# Nanobody designs against a baseplate assembly protein

The target is a baseplate assembly protein from Pseudomonadota, or possibly one domain of it.

Target sequence: MKLDIDIEHRRFTLEVPNDVVAGADDFFAKMDEDMAAGWQMSRRYVEHPDRLQRCQIAADRLLTSLHSGNESLTLMMAGYILSRLPDVSRVEIDTNGEMFNTRFVLASGQILAESDGDND

Starting nanobody, numbered sequentially along the chain: EVQLVESGGGVVQPGGSLRLSCAASGFSISGYGMYWYRQAAGIERELIARIFTAGAALYVDSVKGRFTISRDNSENTMYLQMNSLRAEDTGLYYCAAMRPTTYPGGGMDYWGQGTLVTVSS

Predicted structure:
């Protein structure tokens, strides 16, 4: 599996062997459950994050784990994004404290981005 | 004594290939994330590739598809296969090692001394 990661001025490609995330379905389901109870997304508390927002949360944790060198967390967050967005090719991770600005680019070229979360 | 020793650098024409090795002694690489950095003259060292303890790999865009990082824990050695070399790949190539952590780290635990790669016609 591959996921391209854009962070500020730099692009990275993360290559994950399929066996590394094999059997992670229970972990991903637990992530869904934990986030469904509500999550502080940057400056805004979101009571019921949708699929895109859950992937934005995972991308923010991916960013933190890359900086800390936490390999397990890096691979699990990338695996979560790939599992919930199976056609994703690239994530553009926000580093300005606004994880709602994180965007996902599909292999088709379609961009998934927060469209109305700021109306609240 | 802990050491990382790079080898395999040299002079090559554009479009050529080189394979770099990073041999570790004094510790086992199996517990470490391993990294390749590159430094061109007058520029800060930049990360170009990383290989995780689990064998996952991360590449910067400028080397993606041309360079392949790998590790052989039984030989205690990391490799960088460099194909389709370009003039901008010229520089001093360093390997580095860092033990994975659950909190923000302060940097690499170990650095090599570097091996020079020159791409010129």
């Amino acid at each position: 599996m591959k996921l391209d990661i854009d962070i500020e001025h730099r692009r990275f490609t993360l290559e994950v062997p399929n066996d590394v995330v094999a059997g992670a379905d229970d972990f991903f389901a637990k992530m869904d459950e934990d986030m469904a109870a509500g999550w502080q997304m940057s400056r805004r508390y979101v009571e019921h994050p949708d699929r895109l927002q859950r992937c934005q949360i995972a991308a923010d944790r991916l960013l933190t784990s890359l900086h800390s060198g936490n390999e397990s967390l890096t691979l699990m967050m990338a695996g979560y994004i790939l599992s919930r967005l199976p056609d994703v090719s690239r994530v553009e991770i926000d580093t300005n404290g606004e994880m709602f600005n994180t965007r996902f680019v599909l292999a088709s070229g379609q961009i998934l981005a927060e469209s109305d979360g700021d109306n609240d | 004594e802990v050491q990382l020793v790079e080898s395999g650098g040299g002079v090559v024409q554009p479009g050529g290939s080189l394979r770099l090795s990073c041999a570790a002694s004094g510790f086992s690489i199996s517990g470490y994330g391993m990294y390749w950095y590159r430094q061109a003259a007058g520029i800060e060292r930049e990360l170009i590739a990383r290989i995780f303890t689990a064998g996952a790999a991360l590449y910067v865009d400028s080397v993606k598809g041309r360079f392949t990082i790998s590790r052989d824990n039984s030989e205690n050695t990391m490799y960088l296969q460099m194909n389709s070399l370009r003039a901008e790949d010229t520089g001093l190539y360093y390997c580095a090692a860092m033990r994975p952590t659950t909190y923000p780290g302060g940097g690499m635990d170990y650095w090599g001394q570097g091996t020079l790669v020159t791409v010129s016609s």

Every structure and outcome here is a computed prediction, and none rests on a binding measurement.

## CDR2 and CDR3

The first design puts asparagine in place of both Arg50 and Pro100, a large predicted loss against the starting nanobody, which remains the reference. Arg50 grazes target Leu66, Gly69 and Glu71, while Pro100 rests against that glutamate. The variant has no reliable pose, so its new contacts are unknown.

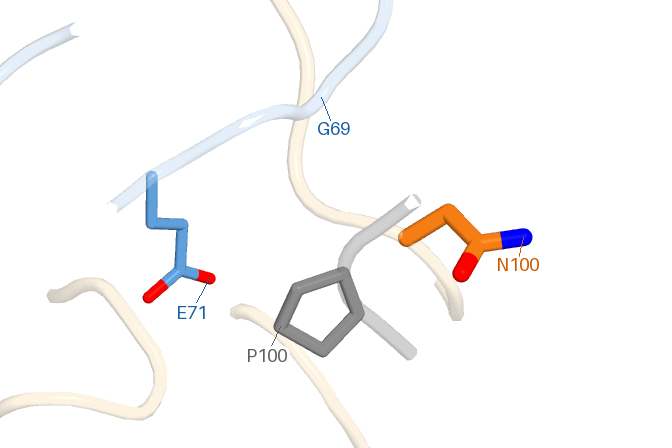
Asparagine (new side chain, orange) in place of Pro100 (old, gray), with target Gly69 and Glu71 (blue). Each close-up shows one of several predicted models, with close polar atoms joined by dashes; some don't hold up in repeat predictions, and the text doesn't count them.

Isoleucine in place of Ala57, with tryptophan in place of Tyr103, is predicted to be very harmful. Ala57 pairs backbone to backbone with target Glu15, and Tyr103 brushes target Ser68. Both replacements add bulk, but without a dependable pose the cause is unclear.

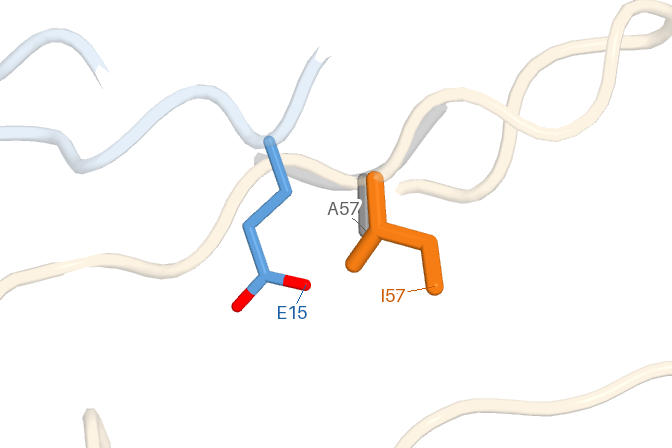
Isoleucine in place of Ala57, beside target Glu15.

Methionine in place of Ala56 and tyrosine in place of Leu58 bring a large predicted loss. Ala56 lies against target Leu75, and Leu58 against target Phe12 and Leu14. The variant's placement is uncertain, perhaps because this nonpolar patch cannot accommodate one or both larger side chains.

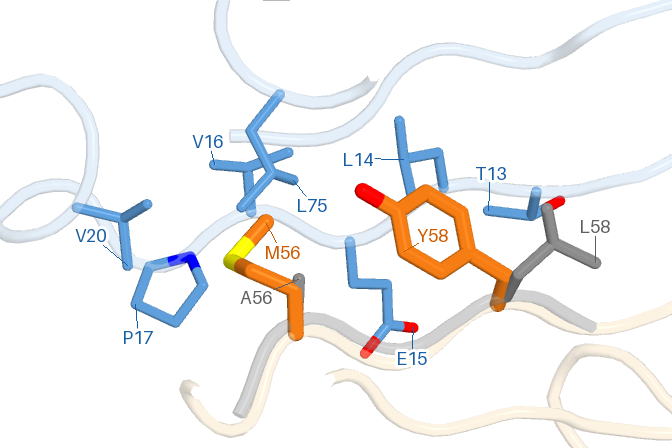
Methionine in place of Ala56 and tyrosine in place of Leu58, overlaid on the reference pose near target Leu14 and Leu75.

Tyrosine in place of Arg50, with isoleucine in place of Phe52, is predicted to be strongly deleterious. The Phe52 ring nestles among target Leu14, Glu71, Thr74 and Leu75. No convincing complex forms; isoleucine may fill that space poorly, though the change at 50 could also be responsible.

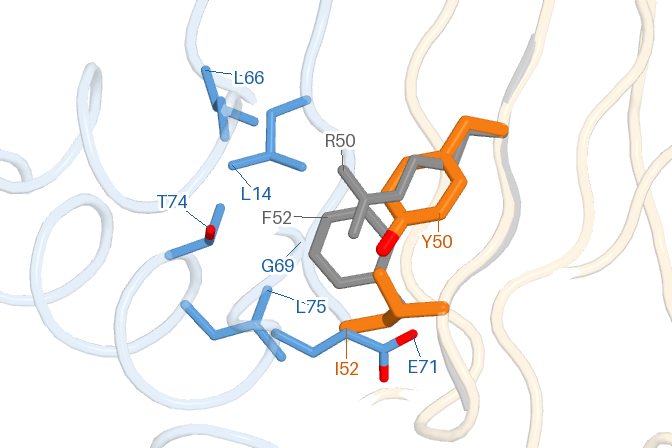
Tyrosine in place of Arg50 and isoleucine in place of Phe52, overlaid on the reference pose near target Leu14, Leu66 and Glu71.

With isoleucine in place of Arg50 and glutamate in place of Gly105, the predicted loss is large. Gly105 only skims target His67 and Ser68, yet the variant lacks a trustworthy pose. Every design replacing Arg50 has fared badly, suggesting that it matters despite its light contacts, but each includes a second change.

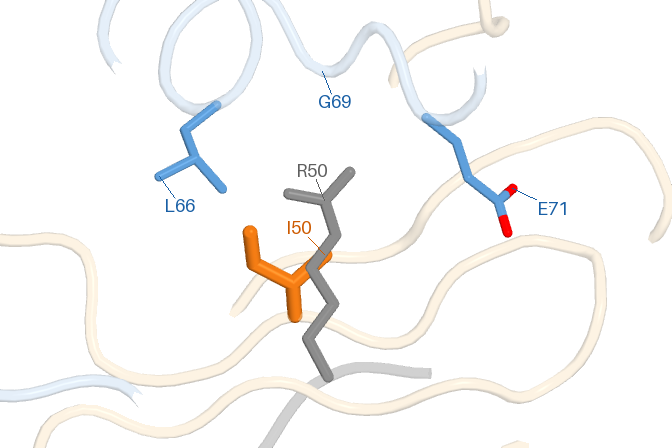
Isoleucine in place of Arg50, with target Leu66, Gly69 and Glu71.

## Around target Ser68 and Glu71

Arginine in place of Met98 is predicted to be beneficial, and this design becomes the reference. Methionine hardly reaches target Gly69, whereas arginine hydrogen-bonds to the backbone of target Ser68. A long side chain tipped with donors plausibly suits a loop whose carbonyls are available.

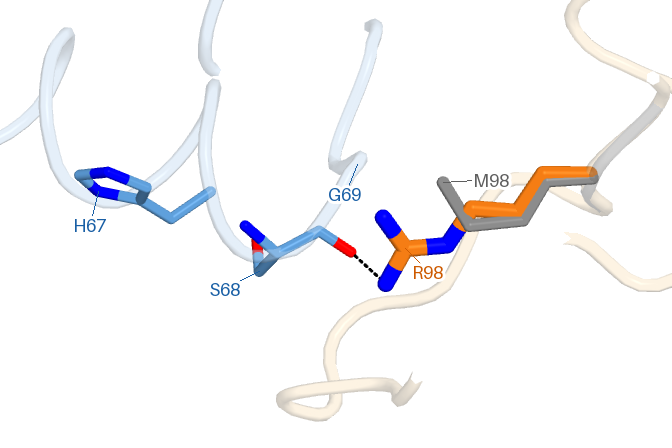
Arginine in place of Met98, with target His67, Ser68 and Gly69.

Phenylalanine in place of Thr102 gives a large predicted loss. Threonine lightly touches target Asn70, and the ring adds only a glancing contact with target Ser68. It may be left exposed beside a polar loop, though these contacts hardly explain the size of the effect.

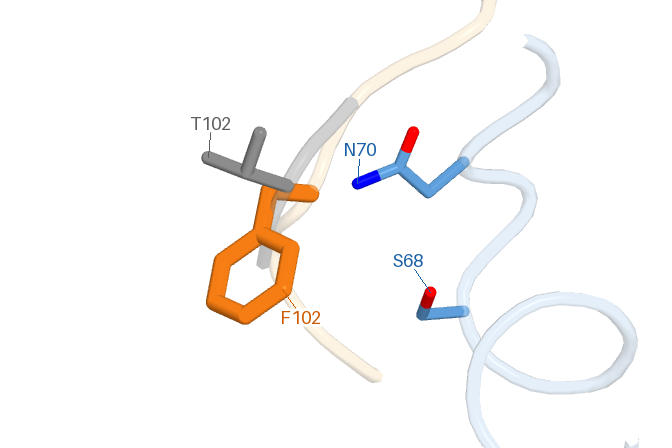
Phenylalanine in place of Thr102, near target Ser68 and Asn70.

Glutamine in place of Arg98 is predicted to be very harmful. The hydrogen bond to target Ser68 disappears, leaving the faint contact with target Gly69 that methionine had. Glutamine can also donate hydrogen bonds, so arginine's reach or charge probably matters more than polarity alone.

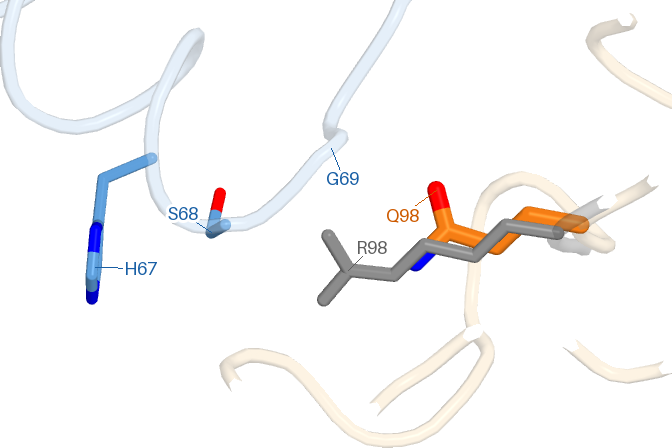
Glutamine in place of Arg98, with target His67, Ser68 and Gly69.

Asparagine in place of Thr53, together with glutamine in place of Gly55, is predicted to be highly deleterious. Thr53 sits against target Glu71, hydrogen-bonding through both backbone and side chain, while Gly55 grazes target Pro17. The pose becomes unreliable, possibly through loss of the hydroxyl or of glycine's backbone freedom.

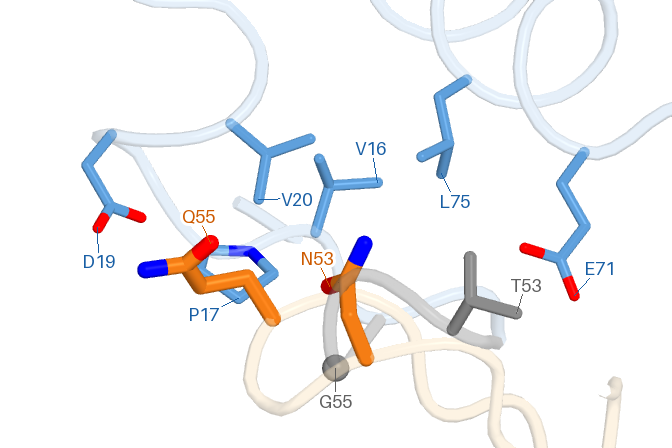
Asparagine in place of Thr53 and glutamine in place of Gly55, overlaid on the reference pose near target Pro17 and Glu71.

Valine in place of Pro100 and aspartate in place of Gly106 yield a predicted gain, and both join Arg98 in the reference. Valine leans on target Glu71 as proline did, and neither residue at 106 makes a lasting target contact. The contacts leave the gain unexplained, and neither change can be credited alone.

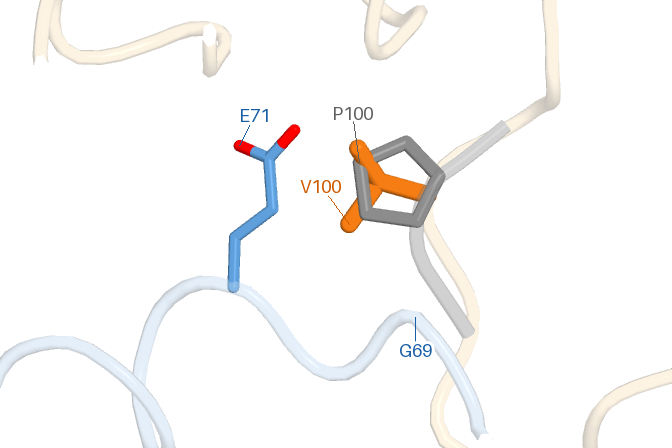
Valine in place of Pro100, with target Gly69 and Glu71.

For asparagine in place of Ala56 with glutamine in place of Arg98, the predicted loss is large. In the reference, Arg98 hydrogen-bonds to the backbones of target His67 and Ser68 and presses against the latter. The variant cannot be placed reliably. Glutamine was already costly alone, so any harm from a polar asparagine beside target Leu75 is uncertain.

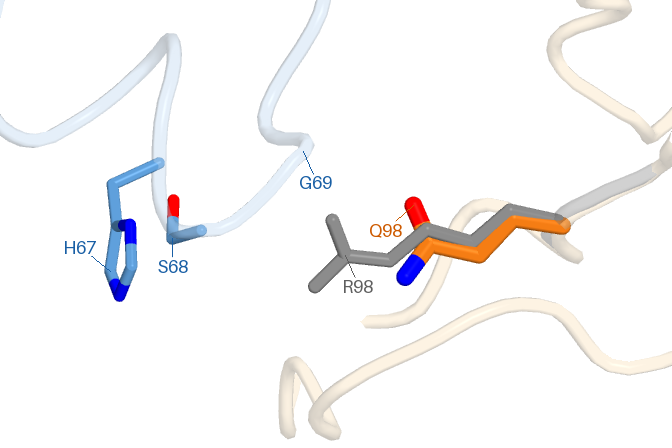
Glutamine in place of Arg98, overlaid on the reference pose near target His67 and Ser68.

Phenylalanine in place of Thr102, now on the updated reference, is predicted to be harmful. The ring keeps threonine's marginal contact with target Asn70 and brushes target Ser72. In neither background does it seem to find a surface to bury against.

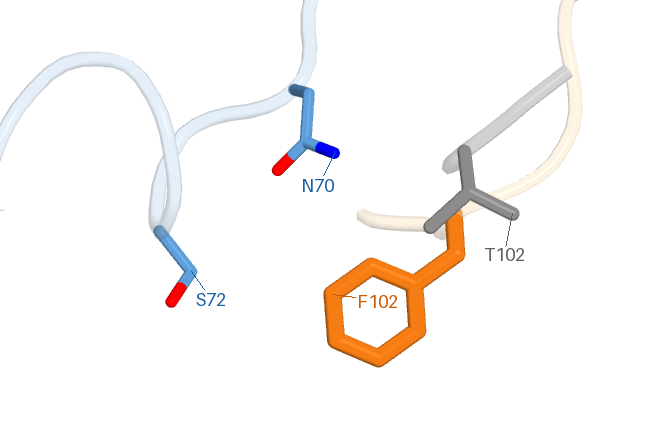
Phenylalanine in place of Thr102, near target Asn70 and Ser72.

Proline in place of Arg98 and valine in place of Pro104 produce a large predicted loss. Proline has no donor to replace arginine's hydrogen bonds and makes no sustained target contact. Position 104 trades packing against target Ser68 for a faint touch on target Arg10. Binder Val100 also stops packing against target Glu71, and a new salt bridge from binder Arg50 to that glutamate apparently cannot compensate.

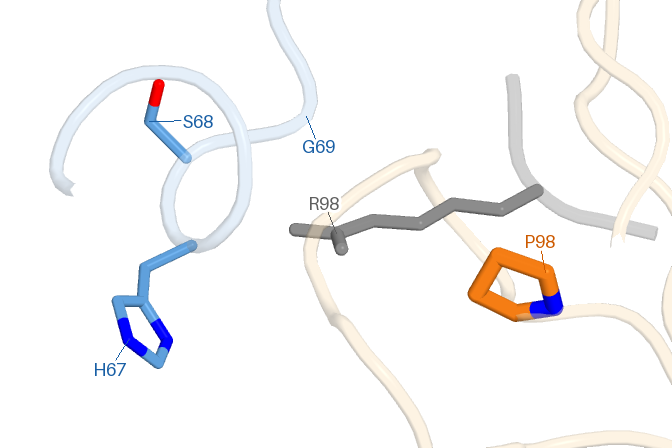
Proline in place of Arg98, with target His67, Ser68 and Gly69.

## CDR2 between the target's strand and helix

Methionine in place of Ala54, with histidine in place of Thr101, is predicted to be deleterious. Alanine only skirts target Pro17, Val20, Glu71 and Leu75, whereas methionine settles against target Glu71, Ser72 and Leu75. Position 101 stays loosely near target Gly69 and Asn70. The contacts do not explain the loss, but show that added packing need not improve a design.

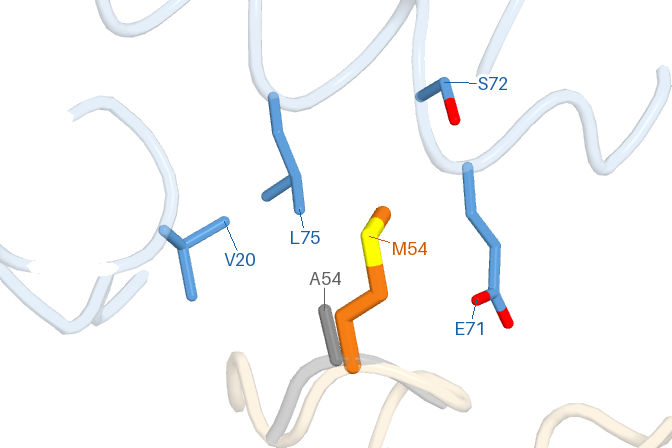
Methionine in place of Ala54, with target Glu71, Ser72 and Leu75.

Serine in place of Ala54 and threonine in place of Ala57 are together predicted to be helpful, and both enter the reference. Serine keeps alanine's light contacts and threonine keeps the backbone bond to target Glu15, although binder Tyr59 no longer rests on that glutamate. Threonine's preference for strands might steady the pairing, but neither change is tested alone.

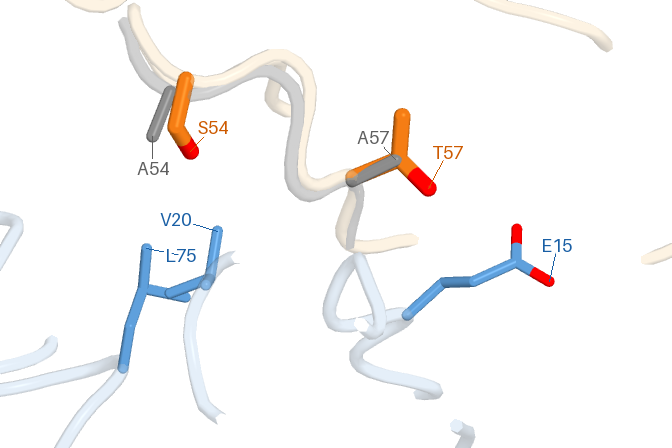
Serine in place of Ala54 and threonine in place of Ala57, with target Glu15, Val20 and Leu75.

Tyrosine in place of Phe52, with serine in place of Arg98, is predicted to be severely harmful. In this reference Arg98 lies against target Ser68 and Gly69, which serine may be too short to reach. Tyrosine could also bury a hydroxyl beside target Leu14 and Leu75, but no credible pose emerges to check either idea.

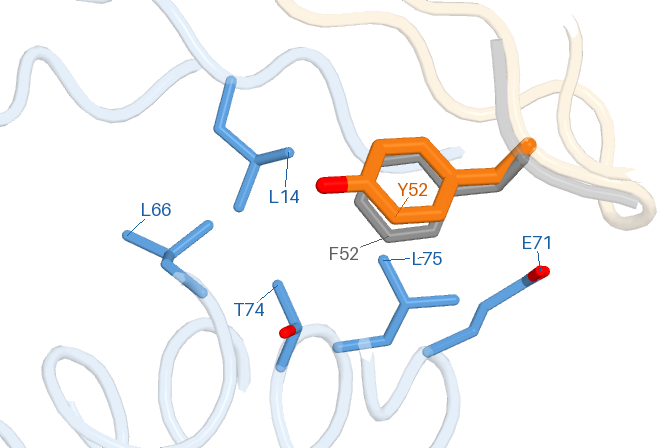
Tyrosine in place of Phe52, with target Leu14, Glu71, Thr74 and Leu75.

Asparagine in place of Leu58 causes a large predicted loss. Leucine covers target Phe12 and Leu14, and without it the complex is poorly defined. Asparagine is similar in size but polar, which suggests that this site needs a hydrophobic side chain.

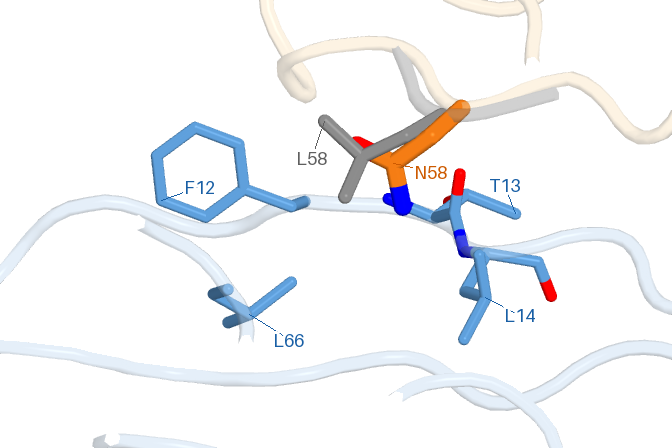
Asparagine in place of Leu58, overlaid on the reference pose near target Phe12 and Leu14.

## The whole interface

The best design carries Ser54, Thr57, Arg98, Val100 and Asp106, a large predicted gain over the start, with a confidently modelled interface.

Its sequence: EVQLVESGGGVVQPGGSLRLSCAASGFSISGYGMYWYRQAAGIERELIARIFTSGATLYVDSVKGRFTISRDNSENTMYLQMNSLRAEDTGLYYCAARRVTTYPGDGMDYWGQGTLVTVSS

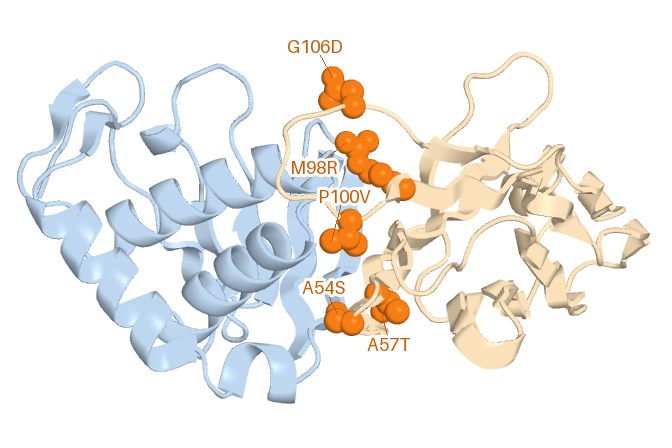
The whole complex, with the target pale blue, the binder pale orange and side chains that differ from the start as orange spheres.

The predictions favor backbone pairing along the target's strand, with binder Thr57, Tyr59 and Asp61 bonding to target Glu15, Thr13 and Arg11. Salt bridges link binder Lys64 to target Asp4 and binder Glu46 to target Arg10, though neither was tested. Alongside, they favor nonpolar side chains over target Phe12, Leu14 and Leu75: binder Phe52, Ala56, Leu58 and the untested Val60.

Around target Glu71, the favored arrangement has hydrogen bonds from binder Thr53 and the Gly33 backbone, with packing from Val100. The backbone of target residues 66 to 70 bonds to binder Arg50 and the Thr101 backbone. Facing this stretch, the long, positive arginine at binder position 98 is the best-supported single change.

The predictions argue against shortening Arg98, making Leu58 polar or placing phenylalanine at 102. Less certainly, because those changes came in pairs, they also favor keeping Arg50, Phe52, Thr53 and Gly55, and avoiding bulk at 54 and 56.